# Side-chain replacements in a minibinder against LptC

The target is the LPS export ABC transporter periplasmic protein LptC from Chlorobiales.

Target sequence: MKKTPFALLLLVFSTTFFACSSKDSRPKIQTTYIGDNAPVQETWNAEVTFSDSGRVKAILHIKHSAQYRRRNLDEREIDGGFRVDFYNRQGEFTTVLTAERAKIHPSNDMEAFENVVITSNDSTIVRTDYMKWSHNEQKISSNKFVTITKPNEVLRGYGFESDQNMKHYRIFRASGETTIEDDTK

Starting binder: MDIDDDDGKKRAEFKAGDKVIIFELDDNNLYFYVETDDDDDDLDVYYDDDDDALYLNLGDYQFRIKFL

In silico complex, binder last:
Amino acid sequence: MKKTPFALLLLVFSTTFFACSSKDSRPKIQTTYIGDNAPVQETWNAEVTFSDSGRVKAILHIKHSAQYRRRNLDEREIDGGFRVDFYNRQGEFTTVLTAERAKIHPSNDMEAFENVVITSNDSTIVRTDYMKWSHNEQKISSNKFVTITKPNEVLRGYGFESDQNMKHYRIFRASGETTIEDDTK
Amino acid sequence: MDIDDDDGKKRAEFKAGDKVIIFELDDNNLYFYVETDDDDDDLDVYYDDDDDALYLNLGDYQFRIKFL
Repeated sequence: MKKTPFALLLLVFSTTFFACSSKDSRPKIQTTYIGDNAPVQETWNAEVTFSDSGRVKAILHIKHSAQYRRRNLDEREIDGGFRVDFYNRQGEFTTVLTAERAKIHPSNDMEAFENVVITSNDSTIVRTDYMKWSHNEQKISSNKFVTITKPNEVLRGYGFESDQNMKHYRIFRASGETTIEDDTK
Repeated sequence: MDIDDDDGKKRAEFKAGDKVIIFELDDNNLYFYVETDDDDDDLDVYYDDDDDALYLNLGDYQFRIKFL
């Protein structure tokens, strides 16, 4: 305790001593029981793995989440930024999704909000303000404006549907541009 | 398909029912869009990784862009 800012943080140092007995600064789980608008649980710097039959389907990296109970339904909200890594049936990484906020429903469906970016391992980039992931269908979709960028093409539209590995996707009310290679075939 | 070639730019129009899809080629960049003020029945684009192709669906017509 040498350094500190101990005098500057005399209260903090004492709190840190008690904090070491009652809280952690990184992954922290705190359960409280209070009214409808307060979370029943908060978590910081968490990692959540979704698996099927022992195979990892997705890994979620969360800066902060809060669980709320509303009419006996548990809802989890994420803020401060997060990332989801998706894997195919062979266990290979395929796609990453990032955004600022999310909501996880009891079904494990997830909605992402604000600055949603999806990047596939084939260099496809999807950008939108909203994206939904259906856990059971393993599909992602949006009803908002979406742009899809590849090295040689750009697609734009209102509405988007895809499998979570970006192997098959569909854009509605679309327009776009692509570079044509005309040499040889 | 009628192509007007001015300054190395080409444009083609295809009528698909009551809508028109436009293809414009500027050098090696192909642009595509629907020319309409109606927001119904817009261009529906589908990508299939197995085919490495885009399928442009408008009404009863489908256009295919294959990447080589």

All structures here are computed, and every verdict on binding is a prediction from the modeled interface rather than a measurement.

## 1. Y46E/F67Y

Binder Y46, on strand 4, lies against target H168, Y169 and R170. Binder F67, in a loop, only grazes target E153 and T178.

As far as binding the target goes, Y46E/F67Y is predicted to be beneficial, and it becomes the current lead. E46 gives up the histidine and tyrosine contacts but forms a salt bridge with target R170, while Y67 rests on target E153 and hydrogen bonds to it. An acid complements arginine and a hydroxyl complements glutamate, though this variant cannot show whether either pairing causes the gain.

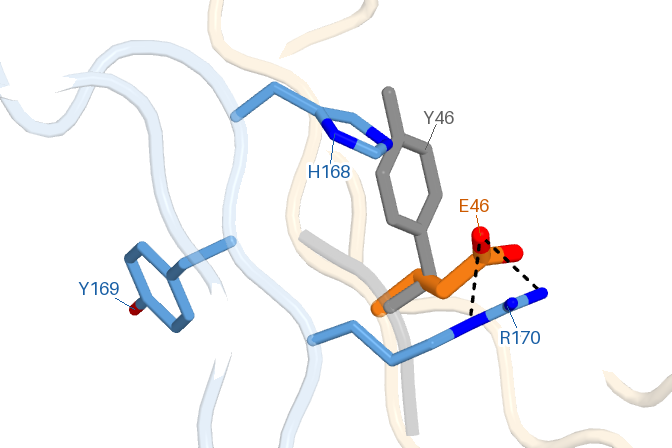
Y46E beside target H168, Y169 and R170, with the old side chain in gray, the new one in orange and target residues in blue. Dashes in these pictures mark polar contacts in a single prediction; the description keeps to bonds found in a majority of the models.

## 2. D41Y/L43G

Both are binder loop positions. D41 touches target R173, and L43 makes backbone hydrogen bonds with target R173 and A174.

For D41Y/L43G, predicted binding is far lower. Y41 still touches R173, but G43 loses the bond to A174, and binder V45 loses contact with target L155 and I171. A flexible glycine may loosen the approach to strand 4, although the bulky tyrosine could also be responsible.

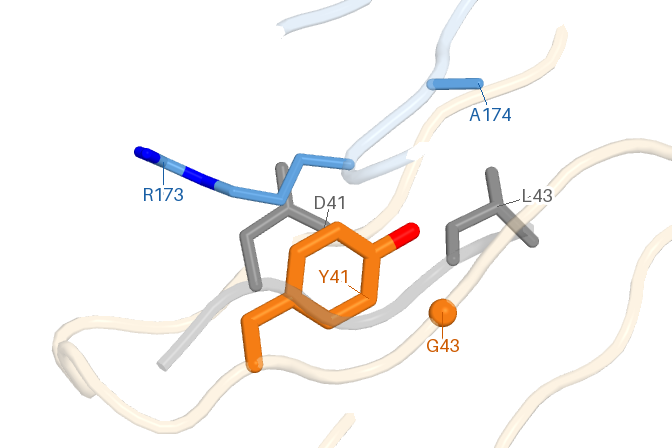
D41Y and L43G near target R173 and A174.

## 3. Y33W

Binder Y33, on strand 3, has only glancing contact with target S175.

Where Y33W is made, the binder's predicted affinity is preserved, and the lead stands. Tryptophan makes no more of S175 than tyrosine does, so the larger ring apparently finds no extra surface to cover.

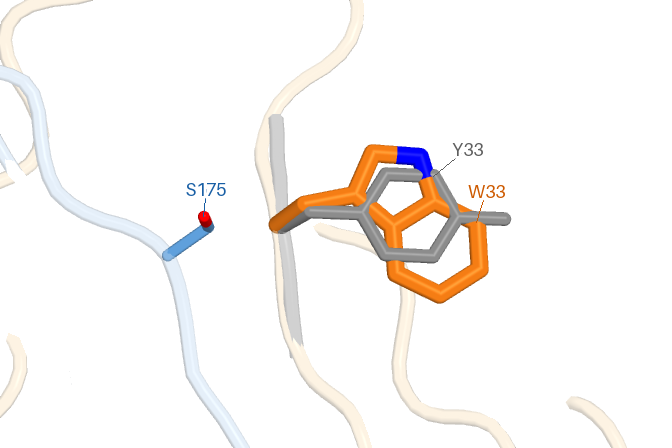
Y33W next to target S175.

## 4. L30F/L54K

Binder L30, on strand 3, pairs its backbone with target T178 and leans on T178 and I180. Binder L54, on strand 5, contacts target E153 and L155.

The binder bearing L30F/L54K is predicted to stick to the target less well than the current lead. F30 keeps the leucine's contacts. K54 still reaches L155 and forms a salt bridge with E153, but it sits near the like-charged target K150, and binder Y67 loses its hydrogen bond to E153. Those costs may outweigh the new ion pair, though a poorer fit of phenylalanine cannot be excluded.

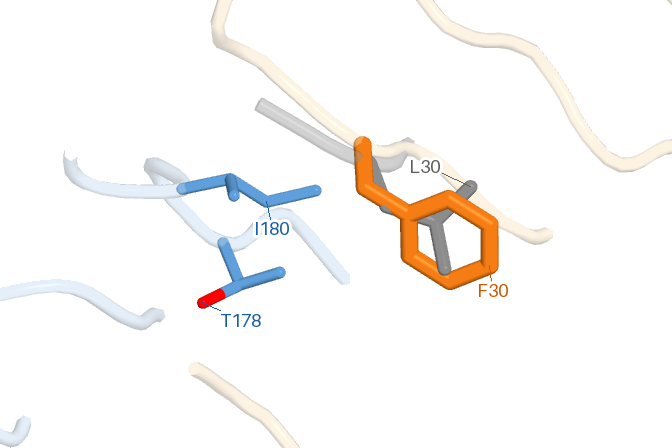
L30F alongside target T178 and I180.

## 5. D49G/Y67L

Binder D49, in the loop after strand 4, touches target K167 and shares a backbone hydrogen bond with it, but also lies near the acidic target D122. Binder Y67 is hydrogen bonded to target E153.

For the modeled interaction, D49G/Y67L is beneficial, and it takes over as the current lead. G49 keeps the backbone bond without the charge conflict. Nearby, binder D48 and D50 gain hydrogen bonds to target H168, and binder Y47 reaches target K167. L67 stays against E153, so a hydroxyl there seems dispensable. Relieved repulsion and a resettled loop are plausible explanations, but neither replacement is tested alone.

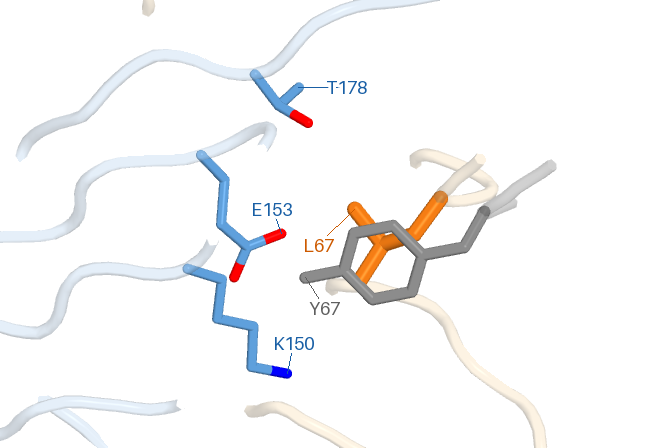
Y67L with target K150, E153 and T178.

## 6. L54T/L68A

In the current lead, binder L54 meets target L155, and the C-terminal L68 lies across target T179, I180 and E181.

With L54T/L68A, computed binding is lower, so both leucines stay. T54 only brushes target E153, and A68 makes no lasting contact with the target. Each shorter side chain gives up nonpolar contact, which probably explains the drop, though their shares are unknown.

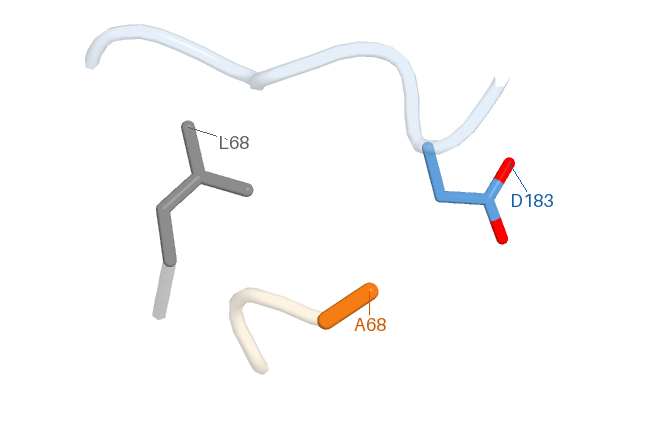
L68A near target D183, with the old binder laid onto the new pose.

## 7. L25V/Y31N

Binder L25, on strand 2, touches target I180. Binder Y31, on strand 3, rests against target E177.

Where L25V/Y31N is made, expected affinity holds level, and the pair is not carried forward. Both smaller residues keep the same partners. Valine seems large enough to reach I180, and the contact with E177 does not appear to need an aromatic ring.

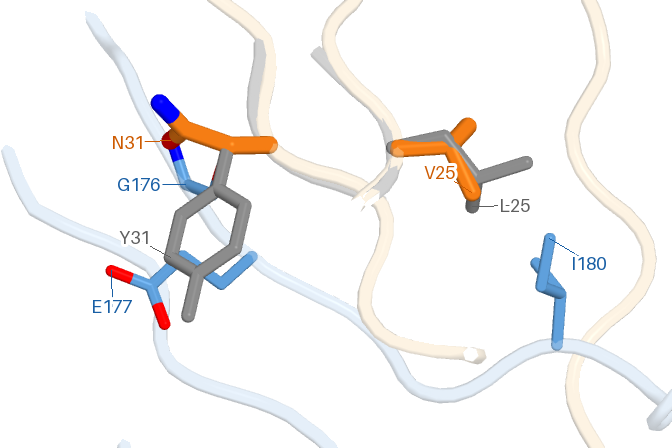
L25V and Y31N near target G176, E177 and I180.

## 8. N28L

Binder N28, in the loop before strand 3, forms a backbone hydrogen bond with target I180.

The N28L binder is predicted to stick about as well as the current lead, which stays in place. L28 keeps that bond and adds side-chain contact with target I180 and D182. The extra contact brings no clear reward, perhaps because leucine is an indifferent partner for an aspartate and the backbone does the useful work.

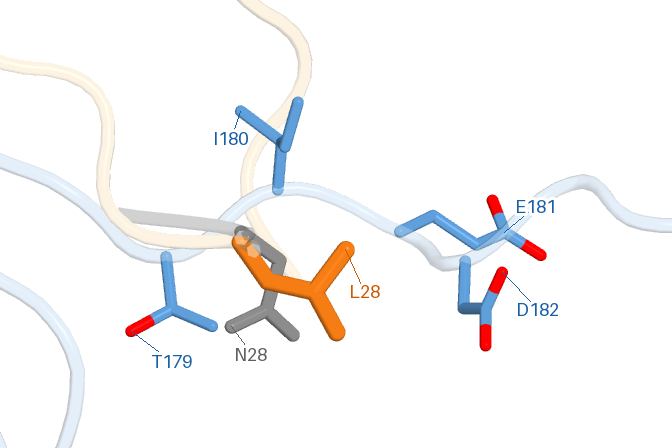
N28L beside target T179, I180, E181 and D182.

## 9. Y47I

Binder Y47, on strand 4, hydrogen bonds to target K150, lies against target K167 and Y169, and pairs its backbone with Y169.

As far as predicted binding goes, Y47I is severely detrimental. The variant cannot be placed on the target with confidence, so its contacts are unknown. Isoleucine is shorter, branches near the backbone and has no hydroxyl, so it probably cannot replace the tyrosine's broad ring or its reach toward K150.

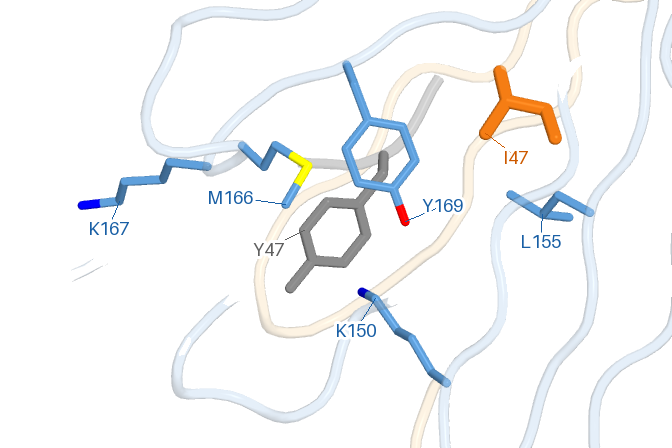
Y47I laid onto the earlier design's pose, among target K150, L155, M166, K167 and Y169.

## 10. L30K

Binder L30 holds its backbone bond to target T178, with its side chain against target I180.

For L30K, predicted binding is much lower, and no reliable bound arrangement emerges. A likely reason is that lysine brings a charge to a nonpolar contact, where it would be costly to bury. Phenylalanine, in variant 4, at least keeps the contacts at this position.

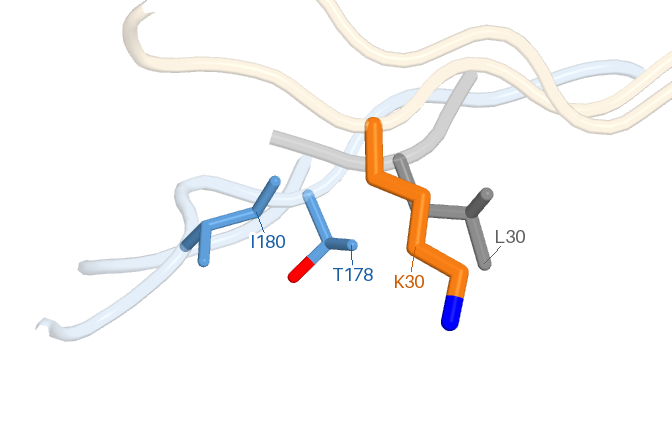
L30K near target T178 and I180.

## 11. D41N

Binder D41 sits in its loop against target R173.

With D41N in place, modeled affinity climbs, and this variant becomes the current lead. N41 stays against R173 and adds hydrogen bonds to the target backbone at R173 and A174, while binder D39 gains a salt bridge with R173. Unlike a carboxylate, an amide can donate hydrogen bonds, which probably accounts for the new backbone contacts. Removing one charge from this very acidic loop may also help D39 reach the arginine.

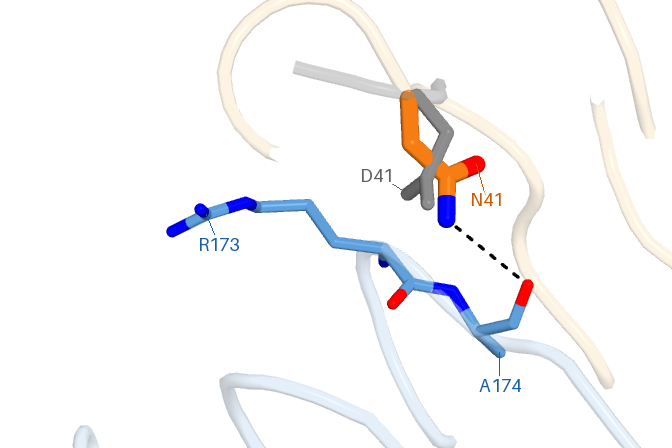
D41N with target R173 and A174.

## 12. N28L/N29H

Binder N28 bonds to the backbone of target I180 and now also touches target D182. Binder N29, on strand 3, only skims target T178 and T179.

The binder carrying N28L/N29H is expected to stick about as well as the current lead, and it is not adopted. L28 keeps the same partners, and H29 is just as peripheral as the asparagine. Neither side chain appears to contribute much.

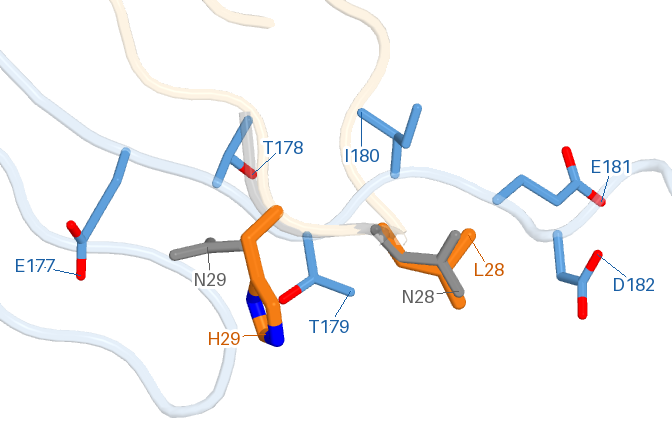
N28L and N29H along target residues E177 through D182.

## 13. F32I

Binder F32, on strand 3, spreads over target L155, S175, G176 and E177, and makes a backbone hydrogen bond with G176.

In terms of computed binding, F32I is strongly detrimental. I32 keeps only the backbone bond, and binder L54, L67 and L68 lose their contacts with target L155, E153 and T179, respectively. Glycine has no side chain, so target G176 probably leaves room that a flat ring fills well. Hydrophobicity alone is not enough, and the wider losses suggest that the ring helps seat the surrounding interface.

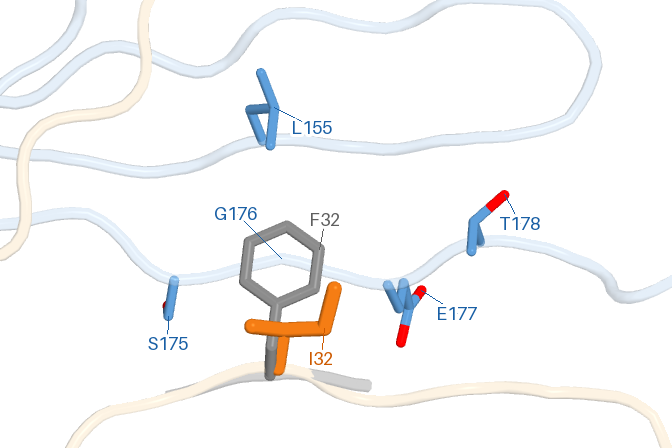
F32I with target L155, S175, G176, E177 and T178.

## 14. N28L/E46H

Binder N28 contacts target I180 and D182, and binder E46 forms its salt bridge with target R170.

For N28L/E46H, predicted binding is steady, and the lead is unchanged. L28 again keeps the existing contacts. H46 lies against R170 without a salt bridge. Since N28L is neutral alone in variant 8, that bridge looks dispensable, which is a reason not to credit it alone for the gain in variant 1.

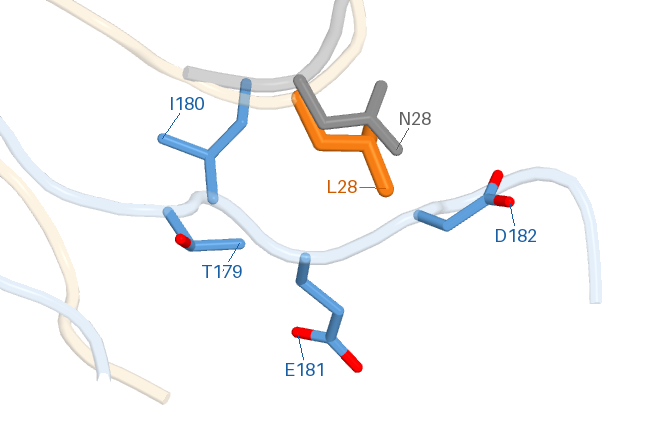
N28L next to target T179, I180, E181 and D182.

## 15. Y31L/D48T

Binder Y31 rests on target E177, and binder D48, on strand 4, hydrogen bonds to target H168.

Where Y31L/D48T is made, predicted affinity is preserved, so the lead is retained. L31 still touches E177, T48 swaps the hydrogen bond for simple contact with H168, and binder K66 gains a salt bridge with target E181. Both positions seem tolerant, although small gains and losses could be canceling.

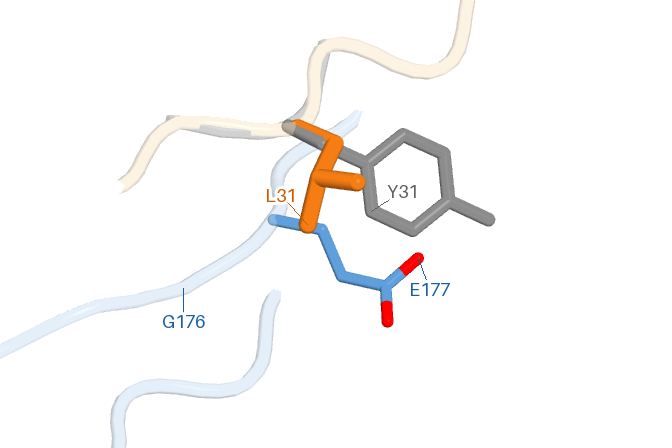
Y31L beside target G176 and E177.

## The final design and what the target wants

The best design is variant 11, which differs from the start by D41N/Y46E/D49G/F67L. It is predicted to bind far better than the starting binder, and its interface is modeled with confidence.

Final binder: MDIDDDDGKKRAEFKAGDKVIIFELDDNNLYFYVETDDDDNDLDVEYDGDDDALYLNLGDYQFRIKLL

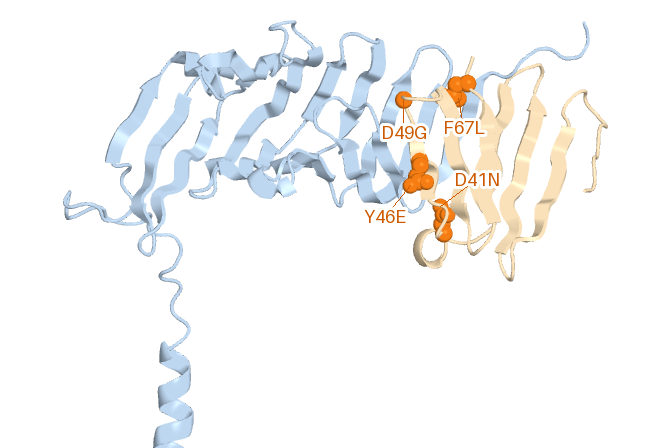
The final complex, with the target in pale blue, the binder in pale orange and side chains that differ from the start as orange spheres.

The predictions favor a binder that pairs its backbone with two stretches of the target: strand 4 and its flanking loops along target K167 to A174, and strand 3 and the preceding loop along target G176 to I180.

On that framework, the clearest side-chain preferences are aromatic F32 over target L155 and G176, aromatic Y47 against target K167 and Y169, and nonpolar L30 against target I180. Binder L43, L54 and L68 also look worth keeping, although each is only replaced as part of a pair.

Among the loop positions, the models favor an amide at binder 41 to bond with the target backbone at R173 and A174. More tentatively, they favor glycine over aspartate at binder 49, near target D122. Binder positions 25, 28, 29, 31, 33, 46, 48 and 67 appear to tolerate the alternatives tried.

The predictions argue against trading either key aromatic ring for isoleucine, putting lysine at binder 30, or shortening the leucines at 54 and 68 together. They also caution against pursuing a salt bridge that places a charge beside a like one, as binder K54 does near target K150.